# A minibinder against a Cerasicoccus anti-sigma factor antagonist

The binder covered a largely helical surface of the anti-sigma factor antagonist from Cerasicoccus. Aliphatic side chains lay there beside small residues such as serine and glycine, with charged groups on the helices and adjoining loops. All structures and binding effects described here were predicted by computation, and none was measured.

Target sequence: MKLFDHLIQEKAQLEVKVLVSRLDASVCEEFKRYIDSLWAENLQQITLDMSSVHFIDSSGVGALIGIQKRWGRGTIMLRGVTSHVRSVIELLRLQREFTLLDE

Starting binder sequence: MSLKEKVEEVKEKLKEVAEKYGSEKLEEIAEQVDKELDKLLKNPDINRGDKADLLDYLADRLLEAIESGASAEEIEEIAEDYRKTLKHLAKLQ

A model of the two together, with the target as the first chain:
């Protein structure tokens, strides 16, 4: 089944659609491999469409952190973050590491 | 550096700053952080790289913030924030 999809837009902007409902330990290795396969030195920004994701655990947050470390602070934007995922980001005080887009 | 070595670095740094400032509050925070880190390290999931990456990031964030602190009060605030974050992480499992 398709867990992720992507689109490369103007100005080297990558959009990744996270199609799983749970971003947890069961999918994090595949998620990181998928992102790594898309990495290019000229990419300036990743936007993750998180609108399907209603649950995240510490492994899921760790995967986001690992991607952020590889790509640089401020590179990752999160679109459509649901209430549970937002609360986890806020509890861990990570809102300064990710740009949360309202959509 | 292994996650266990990073955790020991955090424990040693908090003990060091508690002694440097003579702060009983920092000593209490450091003890609570020790307990929270020990609980997290006993979790069998900790060997997954994703969790290790998160804990490593939080430790680096703490160590960097301590280096910029200029007073006992600033360091106490930084350490208390880390302690609270570890408690939230433990519940997130």
């Amino acid at each position: 089944m398709k867990l992720f999809d992507h689109l490369i837009q103007e100005k080297a902007q990558l959009e990744v659609k996270v199609l799983v409902s749970r971003l947890d330990a069961s999918v994090c290795e595949e998620f990181k491999r998928y992102i790594d396969s898309l990495w290019a030195e000229n990419l300036q920004q990743i936007t993750l469409d998180m609108s399907s994701v209603h649950f995240i655990d510490s492994s899921g947050v760790g995967a986001l952190i690992g991607i952020q470390k590889r790509w640089g602070r401020g590179t990752i934007m999160l679109r459509g973050v649901t209430s549970h995922v937002r609360s986890v980001i806020e509890l861990l005080r990570l809102q300064r590491e990710f740009t949360l887009l309202d959509e | 550096m292994s996650l266990k070595e990073k955790v020991e670095e955090v424990k040693e740094k908090l003990k060091e700053v508690a002694e440097k400032y003579g702060s009983e509050k920092l000593e209490e925070i450091a003890e609570q952080v020790d307990k929270e880190l020990d609980k997290l390290l006993k979790n069998p999931d900790i060997n997954r790289g994703d969790k290790a990456d998160l804990l490593d990031y939080l430790a680096d964030r703490l160590l960097e913030a301590i280096e910029s602190g200029a007073s006992a009060e600033e360091i106490e605030e930084i350490a208390e924030d880390y302690r609270k974050t570890l408690k939230h992480l433990a519940k997130l499992q």

The 93-residue binder met this surface mainly through its third and fourth helices. Each step applied one or two edits to the best design so far, called the incumbent, and was judged against it.

## Step 1: R48->Y + D50->K

Binder R48, in a loop, lay against target A25 and hydrogen-bonded to its backbone, while binder D50, in helix 3, formed a salt bridge with target K32. Replacing both brought a large predicted loss, and the starting design remained the incumbent.

The variant could not be placed reliably on the target. Lysine may have been repelled by target K32, and tyrosine may have failed to replace the arginine's hydrogen bond, but the two effects could not be separated.

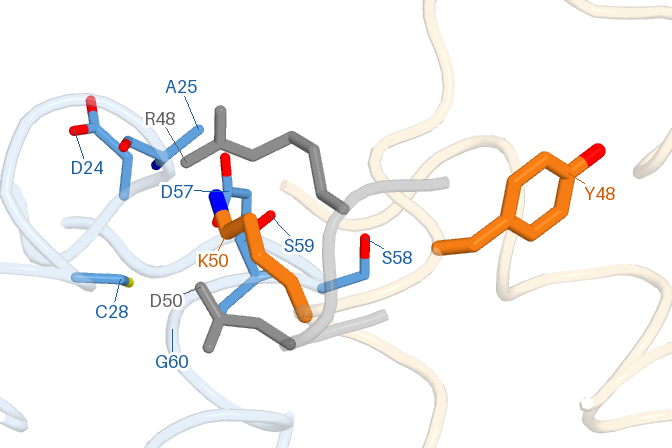
Binder edits R48->Y + D50->K, overlaid on the earlier pose, with old side chains in gray, new ones in orange and target residues, including A25, C28 and S59, in blue. These views use one predicted model apiece and draw its polar contacts as dashes; the description keeps to bonds found in a majority of the models.

## Step 2: I46->F

The binder's loop residue I46 had no lasting contact with the target. With phenylalanine there, the design was expected to be a stronger binder, and it became the incumbent.

F46 made no lasting contact either, so its own interactions did not explain the gain. Nearby, binder D50 now rested against target A63 and came close to the like charge of target E29.

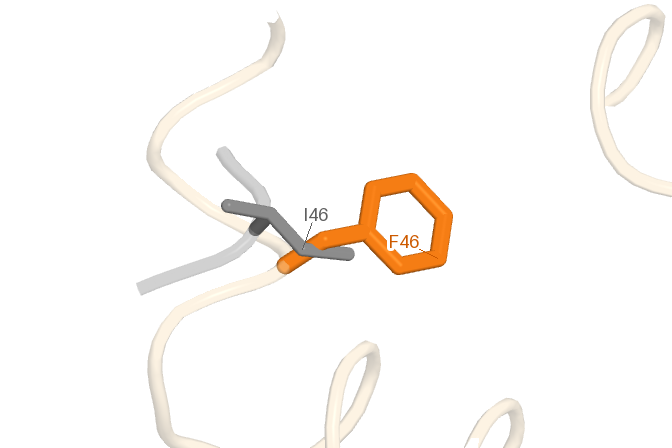
Binder edit I46->F, with no target residue near enough to be drawn.

## Step 3: L54->G + L89->F

Binder L54, in helix 3, sat against target S58 and V61, whereas binder L89, in helix 4, only grazed target S58 and L92. The result was a large predicted loss, and neither edit was kept.

G54 merely brushed target G62, I65 and G66, while F89 settled against target S58, V61 and G62. The binder shifted: its D50 lost the salt bridge to target K32, and its D53 paired with target K32 and K69. Removing bulk from one helix and adding it to the other probably changed the fit, and glycine may also have destabilized helix 3.

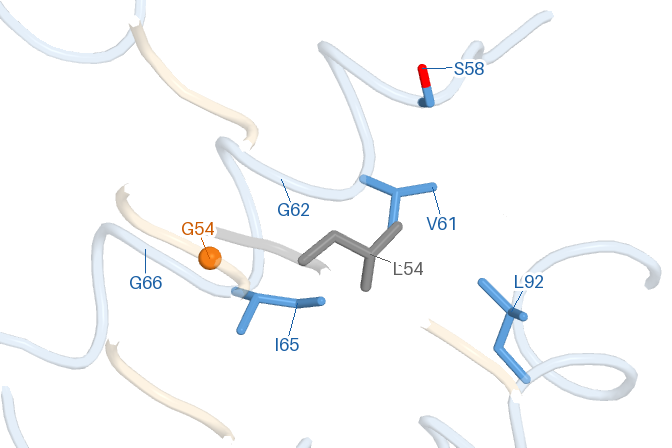
Binder edit L54->G among target S58, V61, G62, I65, G66 and L92.

## Step 4: L54->K + L89->S

The same two binder leucines, one resting on target S58 and V61 and the other scarcely engaged, became lysine and serine. This variant was expected to be a much weaker binder and was set aside.

No dependable binding arrangement emerged. Burying a charge beside target V61 would plausibly be costly, although the serine may have contributed too.

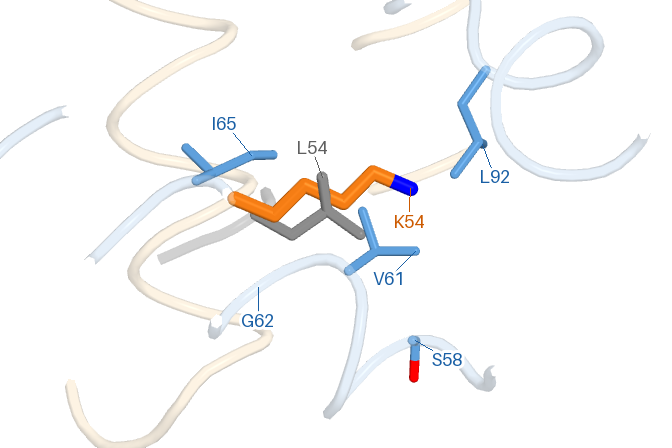
Binder edit L54->K beside target S58, V61, G62, I65 and L92.

## Step 5: L54->I + D81->E

Isoleucine replaced binder L54 opposite target S58 and V61, and glutamate replaced binder D81, which lay against target R93 from helix 4 and formed a salt bridge with it. A predicted loss followed, leaving the incumbent in place.

I54 touched target S58, V61, G62 and I65, and E81 kept the salt bridge without the close packing. Binder R61 lost its hydrogen bond to the backbone of target L92. Either the altered branching or the longer acid may have disturbed the fit, even though position 54 reached more neighbors.

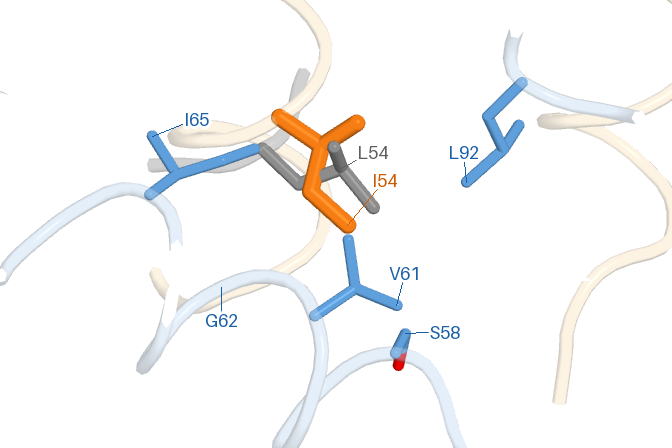
Binder edit L54->I with target S58, V61, G62, I65 and L92.

## Step 6: L54->F

Binder L54, the partner of target S58 and V61, was changed on its own to phenylalanine. The predicted loss was large, and the edit was dropped.

The ring contacted target V61, I65, L92 and L94. Binder R61 gained a salt bridge to target E97 but lost its hydrogen bonds to the backbone of target L92 and R93. Binder Y57 also left target L94, and binder K84 approached the like charge of target R93. The ring was apparently too bulky to fit without displacing the surrounding interactions.

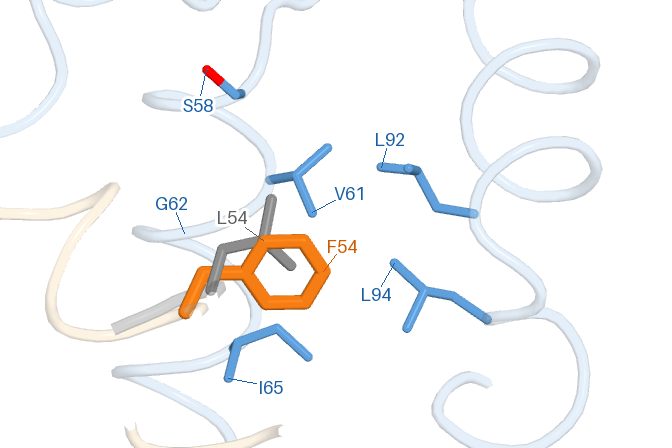
Binder edit L54->F amid target S58, V61, I65, L92 and L94.

## Step 7: T85->V

Binder T85, in helix 4, leaned on target L92. Exchanging its hydroxyl for a methyl group left predicted binding about the same, and the incumbent stood.

V85 touched both L92 and R93 of the target, while the salt bridge between binder D56 and target K69 disappeared. The two changes may have offset each other.

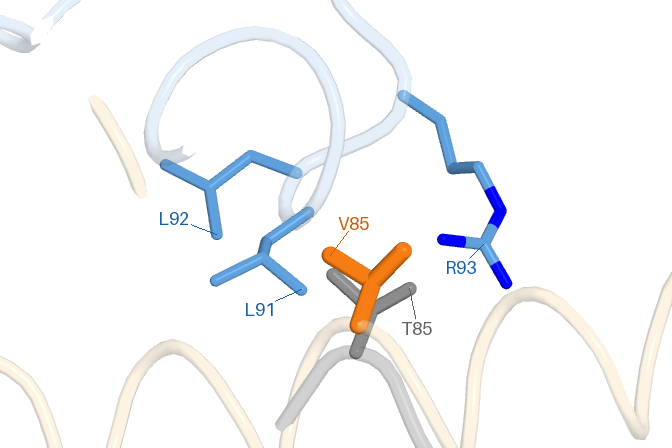
Binder edit T85->V next to target L91, L92 and R93.

## Step 8: D56->S + L89->H

Binder D56, in helix 3, was paired with target K69, and binder L89 lightly touched target S58 and L92. The double edit was expected to give a far weaker binder and was not carried forward.

S56 had no stable partner. H89 hydrogen-bonded to target S58, but binder L92 and Q93 both lost their contacts with that serine. The missing salt bridge, the rearrangement at the binder's C-terminus, or both could have been responsible.

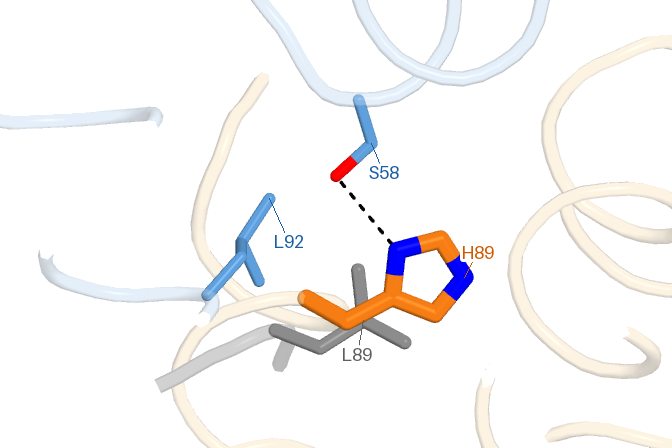
Binder edit L89->H near target S58 and L92.

## Step 9: L54->N

Asparagine took the place of binder L54 against target S58 and V61. This single edit produced a large predicted loss, so leucine stayed.

The model found no convincing placement for the variant. Asparagine is close to leucine in shape but polar, which suggested that this site needed a nonpolar side chain as well as a suitable size.

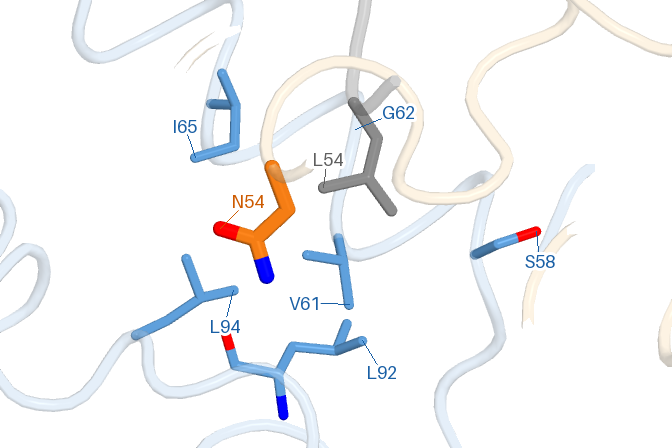
Binder edit L54->N, overlaid on the earlier pose, with target S58, V61, I65, L92 and L94.

## Step 10: L54->S + Q93->T

Binder L54, on target S58 and V61, was edited together with the binder's terminal Q93, whose backbone hydrogen-bonded to target S58. A much weaker binder was expected, and both edits were discarded.

The bound position was too uncertain to assign contacts. A small polar serine probably could not supply leucine's packing, in keeping with step 9, though a share for the threonine could not be excluded.

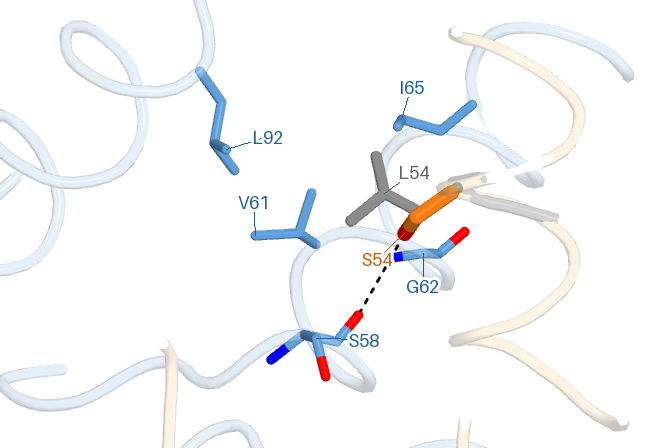
Binder edit L54->S with target S58, V61, G62, I65 and L92.

## Step 11: I78->Q

Binder I78, in helix 4, made no persistent contact with the target. Glutamine brought essentially no predicted change and was not adopted.

Q78 likewise stayed clear of the target, which probably explained why its polarity mattered little.

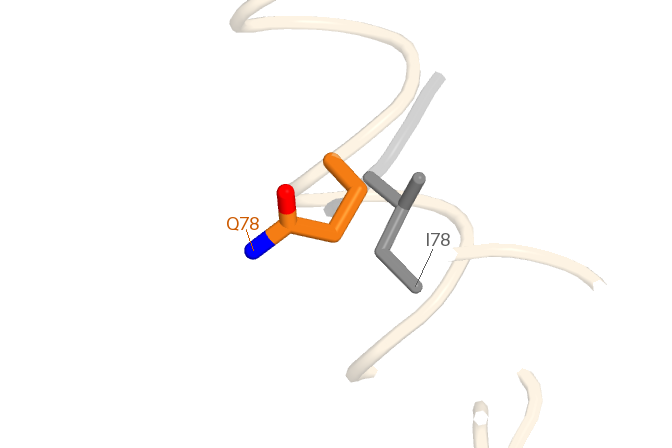
Binder edit I78->Q, with no target residue close enough to appear.

## Step 12: K51->R

Binder K51, in helix 3, lay along target S58 and S59. The arginine variant was expected to bind about as well as the incumbent, which was retained.

R51 preserved that packing and added a salt bridge to target D57 and a hydrogen bond to target S58. Binder D50 also gained a hydrogen bond to target S59. These additions may have done little more than repay the cost of taking polar groups out of water.

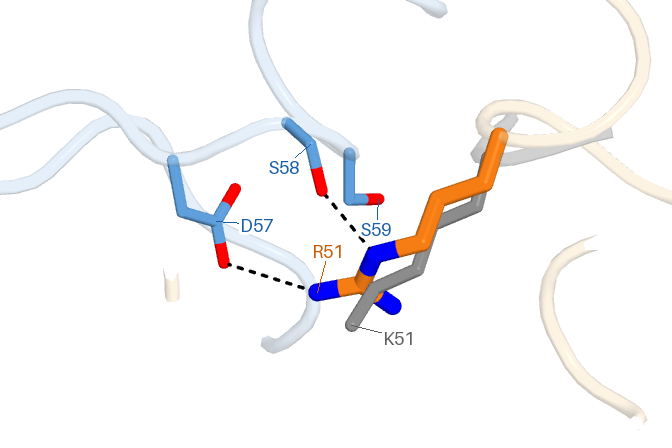
Binder edit K51->R beside target D57, S58 and S59.

## Step 13: D81->A

Binder D81, which touched target R93 and paired with its charge, was shortened to alanine. The outcome was a large predicted loss, and aspartate was kept.

No reliable complex was obtained. Since alanine cannot form a salt bridge, the pairing with target R93 was probably an important anchor for helix 4.

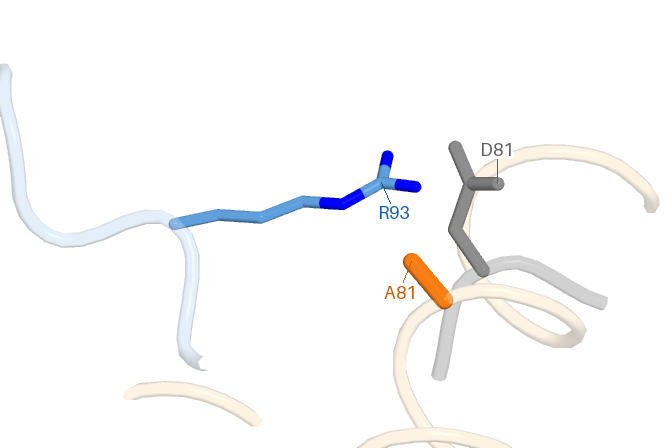
Binder edit D81->A, overlaid on the earlier pose, with target R93.

## Step 14: D50->N + T85->V

Binder D50 rested on target S59, G62 and A63 and bridged to target K32, with the acidic target E29 close by. Binder T85 touched target L92. Together the edits gave a predicted gain, and this design, still carrying F46, became the incumbent.

N50 kept the packing and hydrogen-bonded to both E29 and K32 of the target, while V85 contacted target L92 and R93. A neutral amide can donate a hydrogen bond to an acid and accept one from a lysine, so it probably relieved repulsion while engaging both. Valine alone had changed little in step 7, which pointed to asparagine as the source of the gain, although it may have needed the valine alongside it.

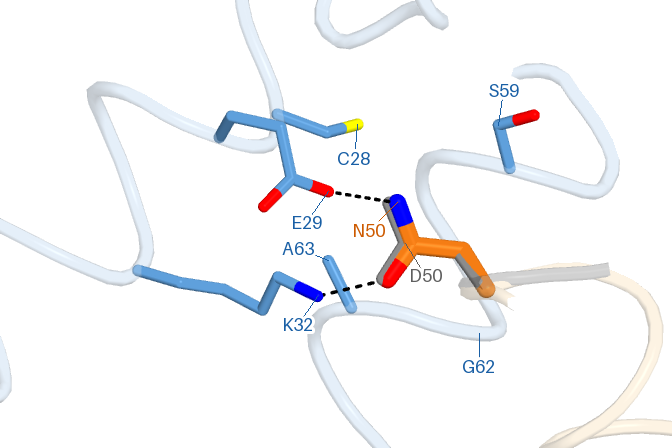
Binder edit D50->N among target C28, E29, K32, S59, G62 and A63.

## Step 15: L92->S

At the end of helix 4, binder L92 nestled against S58, V88 and L92 of the target. With serine there, the design was expected to be a far weaker binder, and the incumbent held.

S92 made no sustained contact. Binder L89 now leaned on target L92, but this apparently could not make up for the lost hydrophobic packing.

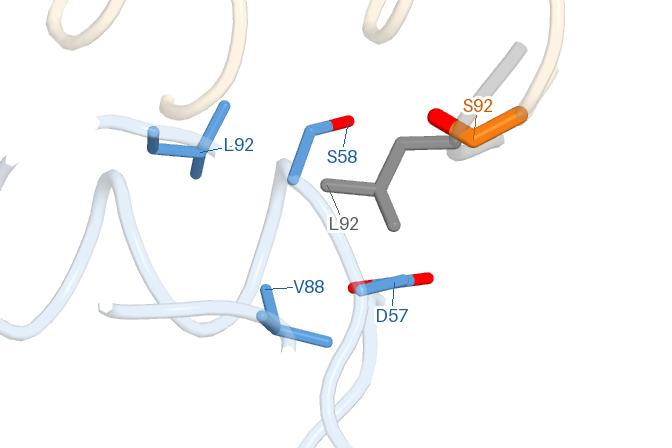
Binder edit L92->S near target D57, S58, V88 and L92.

## Step 16: H88->N

Binder H88, in helix 4, lay against target L91. Asparagine gave neither a clear predicted gain nor a loss, and histidine remained.

N88 still touched target L91 and also hydrogen-bonded to its backbone, while binder L89 came to rest on target L92. Either polar side chain seemed able to cover this spot.

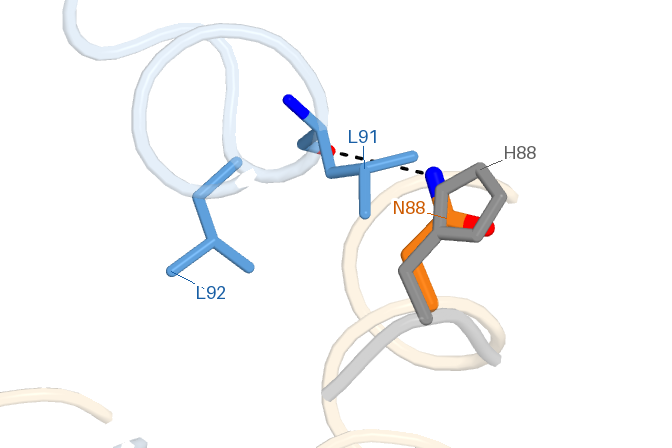
Binder edit H88->N beside target L91 and L92.

## The final design and the target's preferences

The best design was the incumbent from step 14, carrying I46->F + D50->N + T85->V. It was expected to be a stronger binder than the starting design, and its interface was modelled with confidence.

Final binder sequence: MSLKEKVEEVKEKLKEVAEKYGSEKLEEIAEQVDKELDKLLKNPDFNRGNKADLLDYLADRLLEAIESGASAEEIEEIAEDYRKVLKHLAKLQ

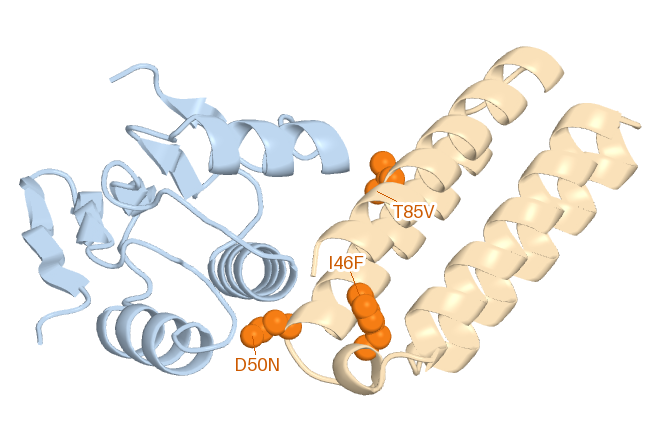
The whole final complex, with the target in pale blue, the binder in pale orange and the side chains changed from the start as orange spheres.

The predictions favored leucine at binder position 54, against target S58 and V61, and at binder position 92, against target S58, V88 and L92. They also favored an acid at binder position 81 to pair with target R93 and, probably, a neutral amide at binder position 50 between target E29 and K32. Binder Y57 covered target I65, L94 and E97, and binder R61 held the backbone of target L92 and R93, although neither was tested by an edit.

Elsewhere the binder had more latitude, with lysine or arginine at 51, threonine or valine at 85, and histidine or asparagine at 88 predicted to serve about equally. Phenylalanine was favored at 46 without an evident contact. The predictions argued against a polar or bulky aromatic residue at 54, a small polar one at 92, and removal of the acid at 81.